User: Here are an EF hand domain-containing protein from Hexamita inflata and an antibody Fv. How does the starting design sit?

Target: MLSTADTITYRYVFNELDYQQKGSLSLQQLQQALQSLDIALNQDQLNRILRTIDRNNDNQIQFNEFCQLLYICNYADPTDPIQVLFFAADENFNGKVDKQELYTLFKKLNITVNTVDVDRLFKKFGQEELTYIQFKELINKLK

Starting design: VH: QVQLQQSGPDVVRPGVSVKISCKGSGYDFTNYYMHWVKQSHAKSLEWIGVIKPRNGQTKYNQKFKGKAAITVDKSSSTAYLELARLTSEDSAIYYCASYLKIPNMEYWGQGTSVTVSS VL: DIVLTQSPATLSVTPGDSVSLSCRASQTLGLQLHWYQQKSHESPRLLIKYRKLLESGIPSRFSGSGSGTDFTLSINSVETEDFGMYFCQQTKGNPLTFGAGTKLELK

Predicted structure:
């Protein structure tokens, strides 16, 4: 879903705004990058996405996190929190979420889950990766 | 490979409407913006508007509100530009253009000539 | 509307010449300035995006430069296939707008 050509463009935009060559964007620089890429987000939508991708709470956005944010913006309805979570979890951008990606997401969100219940649901689905519909079912059952 | 194929030329009388089609192939049509651009006889380019095919959300150049309507049919991977109440000023070549994500016009259709003759 | 003023309107050259085409914006654009080529009887083709990033498949003799309100497309050693129209475009404001173009033609 995320092409090599897209990554080249995103790297170029990231680097042009990281003019101090810190390897990260401040929140203000991120907003300038989003404007350059014609991505319209209100503050609440942006904050929701940042909670799912910012690993160290310093509001400094690394390139891989920038790509993840753009992936979410391109494919999720920003008003649908389950869609945002799905595309936030899909770190290899293949449109599916595996067990490791799911646990990584839960860790980022400080959500404790029963691994036995997760294993049972993956076994029930009979797949190593979840589609969005299966992911939604899993999230709803773990509540 | 990405292709944008537009409908053929139209010659129409003043006051009628025309609907131009643009069929996209070789990519996921629903995830990419589709733009429409007018090129008049003076070779100037004017942006008409854009649609996101996934949800039908549009944005228009204010100059073309009331003149142009952009729609999509996701099942056929086709975008449409409808032009209403045509005058000689509407005679132009109309292009569809798409970018695989955001905001550039990387792929262009071949253009559709519209001629309004009295 | 953001106005883009291109100069010169026409540039007559001999193959092998190096040329610069100017685009001036009515307000600052940041990265949101792009360049298109349109040959006779063809659709426009994206050459350069975000001021300086060459689109895939575009020869390295094309380059973009500038910032703020003043931007330049440069062609190092023009080839016969380069003749045609060149347009700048901005994506910062609504509506998106194009310059009127520079015609590059054989002298």
């Amino acid at each position: 879903m995320l092409s090599t050509a897209d990554t080249i463009t995103y790297r170029y935009v990231f680097n042009e705004l990281d003019y101090q060559q810190k390897g990260s964007l401040s929140l203000q620089q991120l907003q300038q990058a989003l404007q350059s890429l014609d991505i319209a987000l209100n503050q609440d939508q942006l904050n929701r996405i940042l909670r799912t991708i910012d690993r160290n709470n310093d509001n400094q956005i690394q390139f891989n996190e920038f790509c993840q944010l753009l992936y979410i913006c391109n494919y999720a309805d920003p008003t649908d929190p389950i869609q945002v979570l799905f595309f936030a979890a899909d770190e290899n951008f293949n449109g599916k979420v595996d067990k490791q990606e799911l646990y990584t997401l839960f860790k980022k969100l400080n959500i404790t889950v029963n691994t036995v219940d997760v294993d049972r649901l993956f076994k029930k689905f009979g797949q190593e990766e979840l589609t969005y519909i299966q992911f939604k079912e899993l999230i709803n059952k773990l509540k | 490979q990405v292709q944008l194929q537009q409908s053929g030329p139209d010659v129409v009388r003043p006051g009628v409407s025309v609907k131009i089609s643009c069929k996209g192939s070789g990519y996921d049509f629903t995830n990419y913006y589709m733009h429409w651009v007018k090129q008049s006889h003076a070779k100037s380019l004017e942006w008409i508007g854009v649609i996101k095919p996934r949800n039908g959300q549009t944005k228009y150049n204010q100059k073309f509100k009331g003149k142009a309507a952009i729609t999509v049919d996701k099942s056929s991977s086709t975008a449409y530009l409808e032009l209403a109440r045509l005058t000689s000023e509407d005679s132009a070549i109309y292009y569809c253009a798409s970018y695989l994500k955001i905001p550039n016009m990387e792929y262009w259709g071949q253009g559709t000539s519209v001629t309004v003759s009295s | 509307d953001i106005v883009l003023t291109q100069s010169p309107a026409t540039l007559s050259v001999t193959p092998g010449d190096s040329v610069s085409l100017s685009c001036r914006a009515s307000q600052t654009l940041g990265l949101q300035l792009h360049w298109y080529q349109q040959k006779s009887h063809e659709s426009p083709r994206l050459l350069i995006k975000y001021r300086k990033l060459l689109e895939s498949g575009i020869p390295s003799r094309f380059s973009g430069s500038g910032s703020g309100t003043d931007f330049t497309l440069s062609i190092n050693s023009v080839e016969t296939e380069d003749f045609g129209m060149y347009f700048c475009q901005q994506t910062k404001g609504n509506p998106l707008t194009f310059g009127a173009g520079t015609k590059l033609e054989l002298k």

Advisor: All structures and binding changes here are predictions, not lab measurements. Numbering runs sequentially along each chain.

The light chain lies against target helices carrying Thr9, Tyr12, Val13, Glu16 and Gln35 to Leu37. Heavy-chain CDR-H3 reaches target Asp6, Tyr75 and Leu37 to Ile39.

User: If I introduce heavy-chain Leu100 to Phe and light-chain Gln32 to Asn, does predicted binding go down?

Advisor: No, it holds steady. Phe100 meets target Asp6 and Asn74, where Leu had no stable contact. The shorter Asn32 trades a hydrogen bond to target Gln35's backbone for bonds to Ser36. Neither mutation is kept.

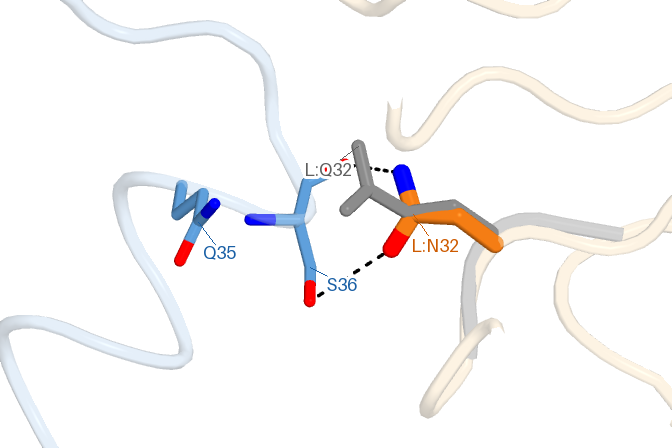
Light-chain Gln32 to Asn near target Gln35 and Ser36, with the old side chain gray, the new orange and target residues blue. In every panel, a dashed line is a polar contact in that particular model; some don't hold up in repeat predictions, and the text doesn't count them.

User: Would swapping in heavy-chain Asn31 to Gln and Tyr99 to Leu improve our hit?

Advisor: No, it's predicted to be a lateral change. Gln31 rests against target Tyr75 as Asn did, and neither residue at 99 holds a lasting contact. The starting design stays.

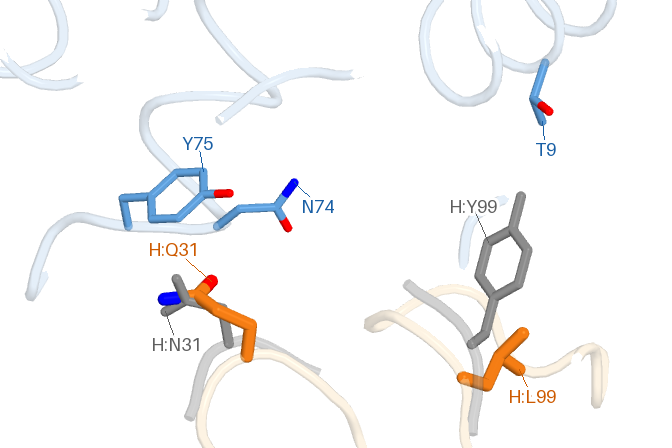
Heavy-chain Asn31 to Gln and Tyr99 to Leu, with target Thr9, Asn74 and Tyr75.

User: Assess whether heavy-chain Asn31 to Tyr, Tyr99 to Arg and Lys101 to Gly, with light-chain Leu53 to Ala, damage binding.

Advisor: They do; predicted binding suffers badly, and the variant cannot be placed reliably. Gly cannot make Lys101's salt bridge to target Asp6 or hydrogen bonds to Met1 and Tyr75. Ala53 offers less surface to target Thr9 and Tyr12. Either loss could matter.

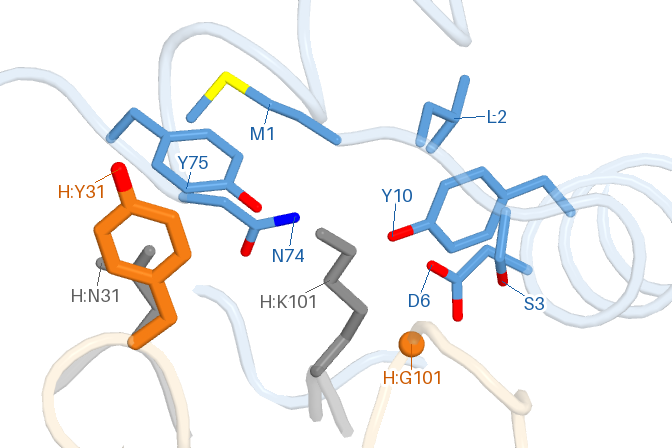
Heavy-chain Lys101 to Gly and Asn31 to Tyr, overlaid on the earlier pose near target Met1, Asp6 and Tyr75.

User: Should I prioritize light-chain Leu31 to Gly with Tyr50 to Phe?

Advisor: No; predicted binding falls sharply, leaving the pose uncertain. Gly removes the side chain covering target Val13, Glu16 and Ser36. Phe keeps the ring that meets target Thr9, Tyr12 and Leu37 but lacks the hydroxyl. Their effects cannot be separated.

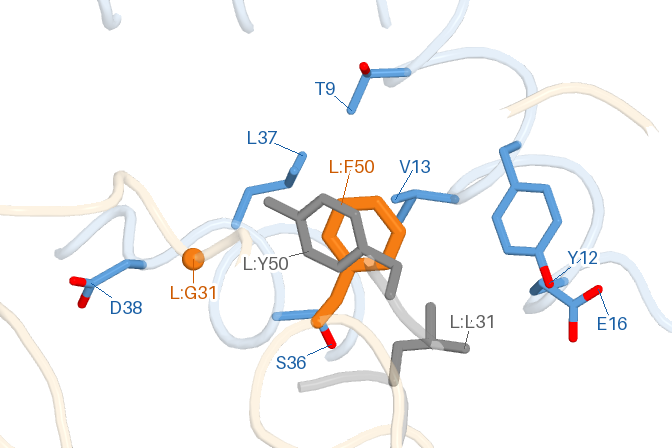
Light-chain Tyr50 to Phe and Leu31 to Gly, with target Tyr12, Val13, Ser36 and Leu37.

User: For light-chain Leu31 to Ile and Leu53 to Ile, which way does binding move?

Advisor: Steeply downward in the prediction, with no dependable pose. Ile is just as hydrophobic but branches nearer the backbone, so shape may matter against target Val13 at position 31, Tyr12 at position 53, or both.

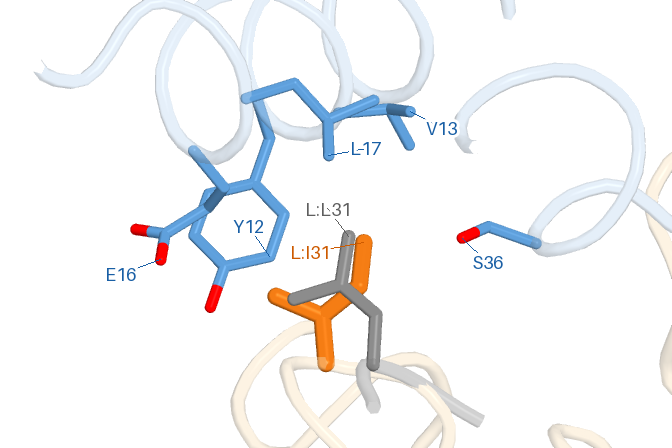
Light-chain Leu31 to Ile, with target Val13, Glu16 and Ser36.

User: Do heavy-chain Asn31 to Thr and Ile102 to Leu, with light-chain Tyr50 to Trp and Leu53 to Glu, raise, lower or preserve binding?

Advisor: They greatly lower predicted binding, and no trustworthy placement emerges. Trp may crowd the space by target Thr9, Tyr12 and Leu37, while Glu puts charge where Leu offered a nonpolar surface. The heavy-chain mutations could also disturb contacts with target Tyr75, Leu37 and Ile39.

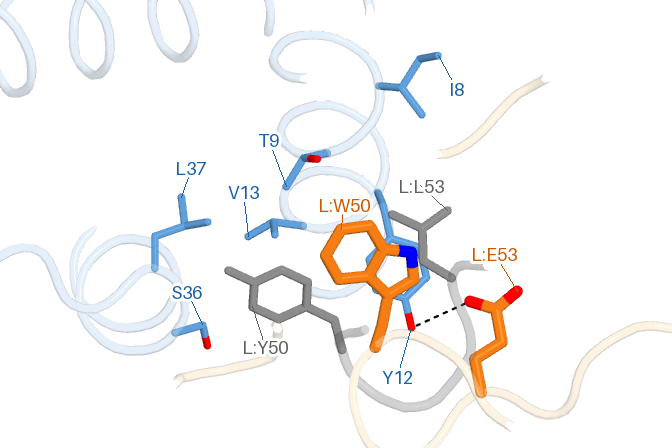
Light-chain Tyr50 to Trp and Leu53 to Glu, with target Thr9, Tyr12 and Leu37.

User: If I introduce heavy-chain Arg54 to Pro and Ile102 to Pro, plus light-chain Tyr50 to Phe and Leu53 to Pro, does binding drop?

Advisor: Yes, the predicted drop is large, and the pose is unresolved. Proline restricts the backbone and cannot donate a hydrogen bond, so it may distort the loops facing target Tyr75, Leu37 and Tyr12.

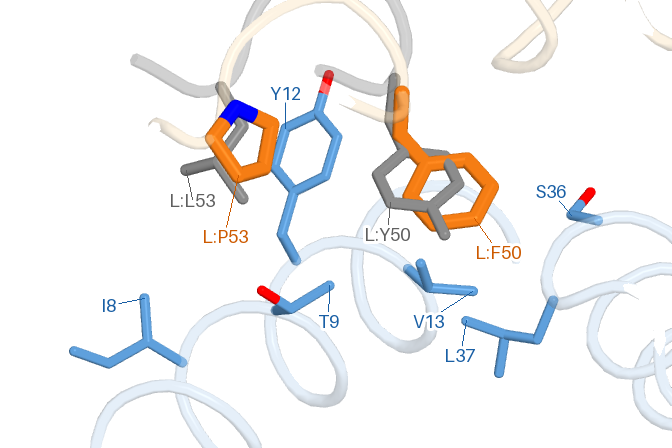
Light-chain Tyr50 to Phe and Leu53 to Pro, with target Thr9, Tyr12 and Leu37.

User: Would light-chain Leu31 to Ile with Lys92 to Arg improve on the best design so far?

Advisor: No, it's a major predicted setback, without a reliable pose. Lys92 only grazes target Gln35, and Arg keeps its charge. Ile31 appears in two steep declines, suggesting that the patch around target Val13 prefers leucine's shape.

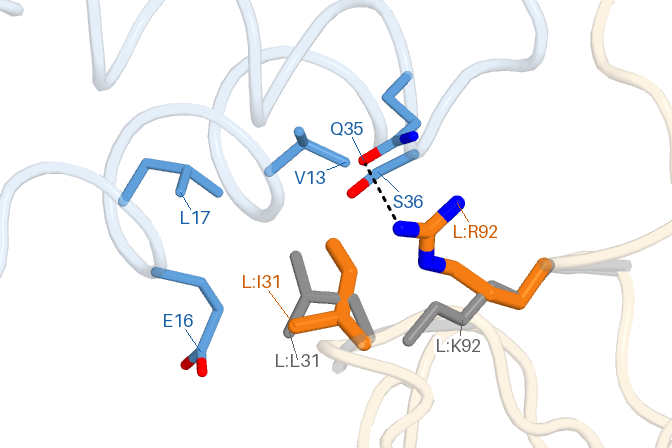
Light-chain Leu31 to Ile and Lys92 to Arg, with target Val13, Gln35 and Ser36.

User: Assess whether heavy-chain Tyr99 to Arg, Pro103 to Val and Asn104 to Asp, with light-chain Leu53 to Ala, damage binding.

Advisor: They do; predicted binding suffers heavily, and placement is uncertain. Tyr99 and Asn104 have no stable target contacts to lose, though new charges could reshape their loop. Replacing Pro103, beside target Leu37 and Asp38, or trimming Leu53 may also contribute.

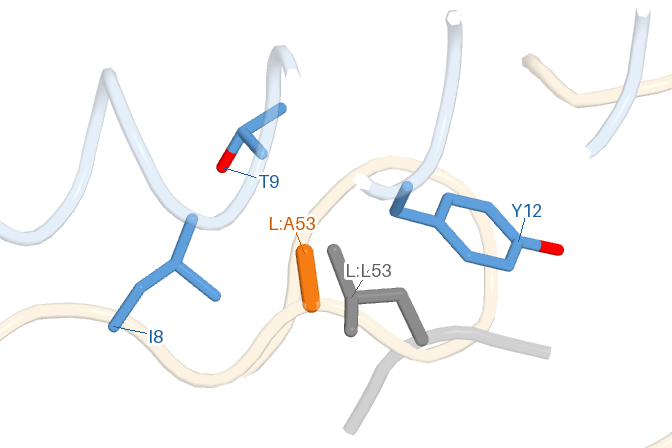
Light-chain Leu53 to Ala, with target Ile8, Thr9 and Tyr12.

User: Should I prioritize heavy-chain Asn31 to Phe, Lys101 to Glu and Pro103 to Leu, with light-chain Leu53 to Arg?

Advisor: No; expected binding falls a long way, with no credible pose. Glu101 might repel target Asp6, the lysine's salt-bridge partner, and Arg53 brings charge to the contact with target Thr9 and Tyr12. Neither is tested alone.

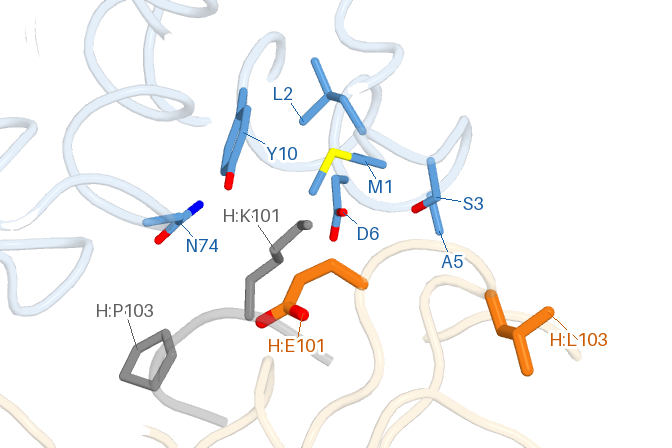
Heavy-chain Lys101 to Glu and Pro103 to Leu, overlaid on the earlier pose near target Asp6 and Tyr10.

User: For heavy-chain Lys52 to Arg, Leu100 to Phe and Lys101 to His, with light-chain Lys52 to Ser, which way does binding move?

Advisor: Upward: predicted binding improves. His101 gives up the lysine's contacts, salt bridge included, and hydrogen-bonds to target Tyr10. Phe100 meets target Asp6, and Arg52 brushes Cys73 and Asn74. Light-chain Ser52 bonds through its backbone to target Tyr12, which Lys only skimmed.

Unchanged heavy-chain Arg54 also gains a bond to target Asn74's backbone and leans on Tyr75. No single mutation can be credited, and all four carry forward in the best design so far.

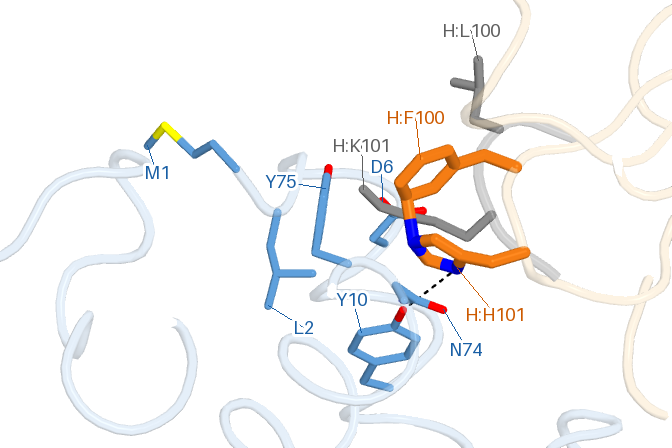
Heavy-chain Lys101 to His and Leu100 to Phe, with target Asp6, Tyr10 and Asn74.

User: Do heavy-chain Tyr99 to Ala and Phe100 to Glu, with light-chain Leu31 to Arg and Tyr50 to Lys, raise, lower or preserve binding?

Advisor: They lower predicted binding severely, leaving the pose in doubt. Glu100 would face the like-charged target Asp6. Arg31 and Lys50 put charges against target Val13 and Leu37, probably a poor match.

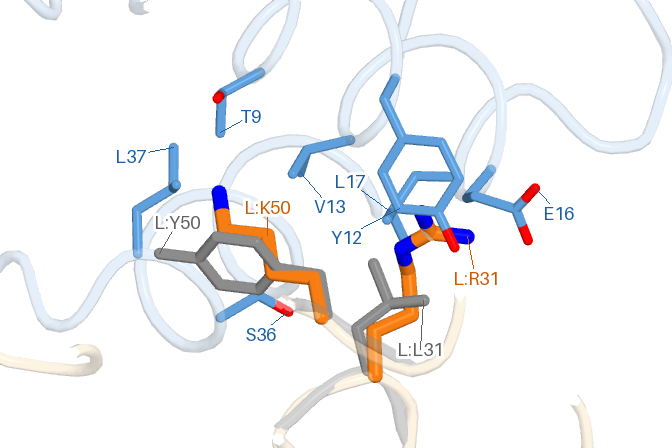
Light-chain Tyr50 to Lys and Leu31 to Arg, overlaid on the earlier pose near target Tyr12, Val13 and Leu37.

User: If I introduce heavy-chain Ile102 to Ser and light-chain Asn94 to Gly, does binding go down?

Advisor: Yes, sharply in the prediction, with no reliable placement. Ile102 now only brushes target Asp6 and Tyr10, and Asn94 has no stable contact, so the contacts don't explain this.

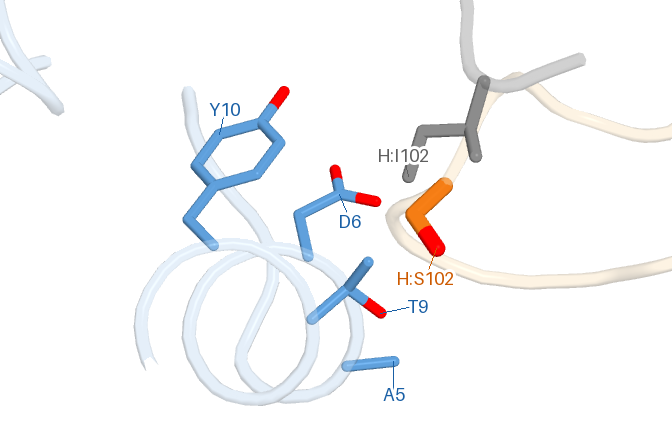
Heavy-chain Ile102 to Ser, overlaid on the earlier pose near target Asp6 and Tyr10.

User: Would heavy-chain Asn31 to His with light-chain Leu53 to Ala improve our hit?

Advisor: No, it's a large predicted setback, and the pose is uncertain. His31 alters the contact with target Tyr75. Ala53 recurs in three steep declines, suggesting that target Thr9 and Tyr12 need leucine's bulk, though it is never isolated.

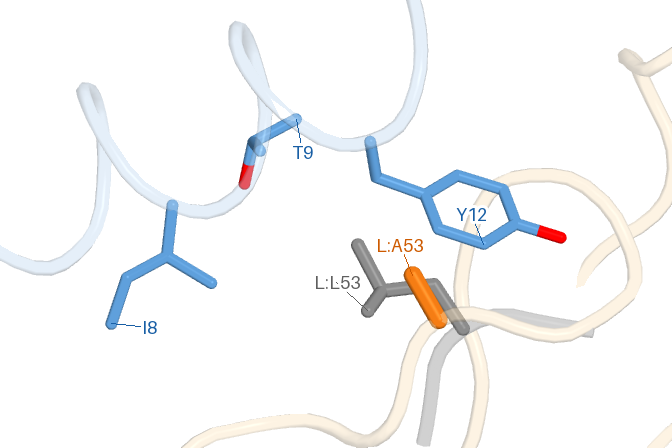
Light-chain Leu53 to Ala, with target Ile8, Thr9 and Tyr12.

User: Assess whether heavy-chain Pro103 to Thr and light-chain Thr91 to Ser damage binding.

Advisor: They don't; predicted binding improves. Thr103 rests against target Leu37, where Pro was meeting Asp38. Ser91 grazes target Asp38, where Thr had no stable contact. Heavy-chain Phe100 now reaches target Asn74, and light-chain Ser52 settles against Tyr12. Losing proline may let the loop adjust. Both mutations join the best design so far.

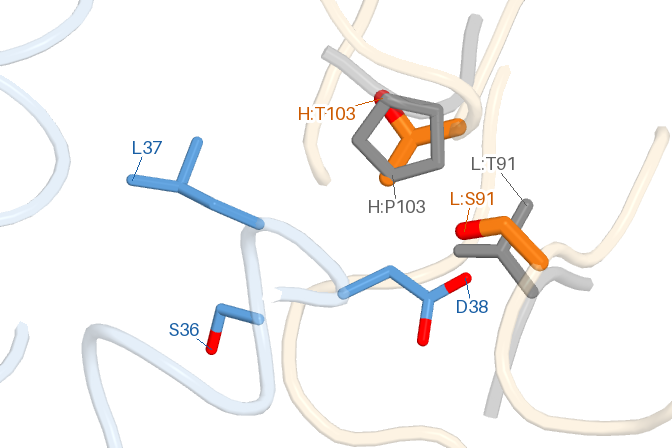
Heavy-chain Pro103 to Thr and light-chain Thr91 to Ser, with target Ser36, Leu37 and Asp38.

User: Should I prioritize heavy-chain Phe100 to Ile, His101 to Gln and Ile102 to Ser, with light-chain Ser52 to Arg?

Advisor: No particular reason; predicted binding is about unchanged. Ile100 keeps target Asn74 but loses Tyr75. Gln101 preserves the hydrogen bond to target Tyr10 and adds one to Asn74. Ser102 bonds to target Asp38, which Ile lay against, so serine is tolerated here. Light-chain Arg52 adds a salt bridge to target Glu16. The extra polar bonds may be offset by shedding water, and the set is not kept.

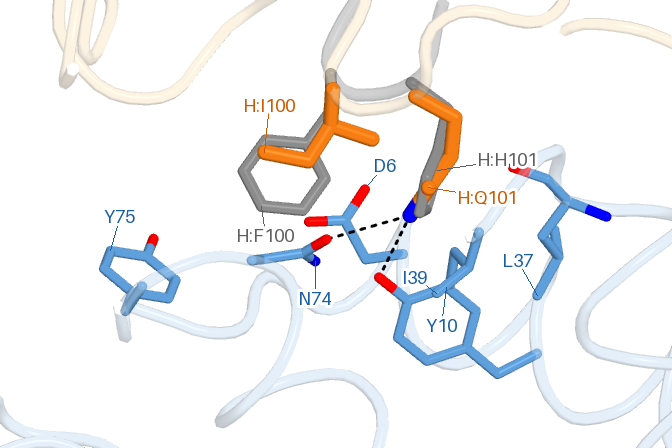
Heavy-chain His101 to Gln and Phe100 to Ile, with target Tyr10, Leu37, Asn74 and Tyr75.

User: For heavy-chain Arg52 to Lys and Phe100 to Leu, which way does binding move?

Advisor: No clear change is predicted. Lys52 bonds to target Asn74's backbone as Arg now does, and Leu100 retains target Asn74 while exchanging Tyr75 for Asp6. Both restore starting residues, so Arg and Phe seem dispensable here. The best design so far stays.

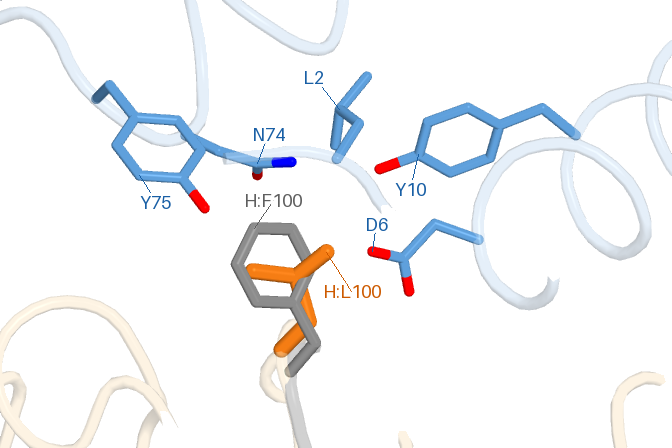
Heavy-chain Phe100 to Leu, with target Asp6, Asn74 and Tyr75.

User: Which design is best overall?

Advisor: The one with heavy-chain Arg52, Phe100, His101 and Thr103, and light-chain Ser52 and Ser91. Its predicted binding is far better than the start's, and its interface is modelled with confidence.

Final design: VH: QVQLQQSGPDVVRPGVSVKISCKGSGYDFTNYYMHWVKQSHAKSLEWIGVIRPRNGQTKYNQKFKGKAAITVDKSSSTAYLELARLTSEDSAIYYCASYFHITNMEYWGQGTSVTVSS VL: DIVLTQSPATLSVTPGDSVSLSCRASQTLGLQLHWYQQKSHESPRLLIKYRSLLESGIPSRFSGSGSGTDFTLSINSVETEDFGMYFCQQSKGNPLTFGAGTKLELK

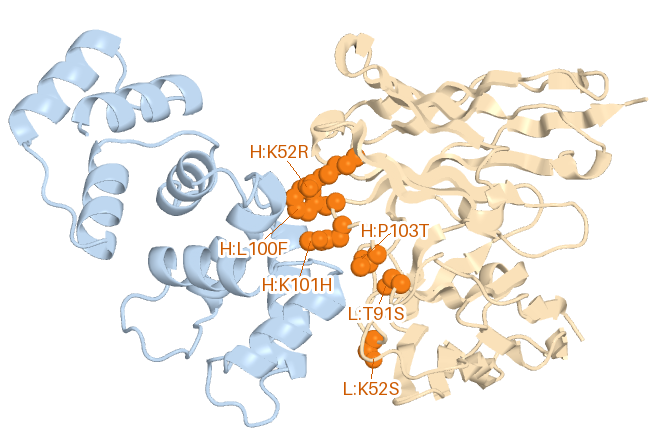
The final complex, with the target pale blue, the binder pale orange and side chains differing from the start as orange spheres.

User: What does this target want from a binder?

Advisor: The predictions favor light-chain Leu31, Tyr50 and Leu53 as closely fitted, uncharged cover for target Thr9, Tyr12, Val13 and Leu37. Every variant altering them fares far worse, though always with multiple mutations. Around them, light-chain Arg51 pairs with target Glu16, Gln32 bonds to Gln35, and position 52 bonds through its backbone to Tyr12.

On the heavy chain, they favor His or Gln at 101 to bond with target Tyr10, and a hydrophobic residue at 100 beside Asn74. Arg or Lys at 52 and Arg54 reach target Asn74's backbone, an amide at 31 meets Tyr75, and Thr103 lies against Leu37.

They argue against shrinking, reshaping or charging the three light-chain anchors, placing acidic residues near target Asp6, or adding several prolines to the contact loops.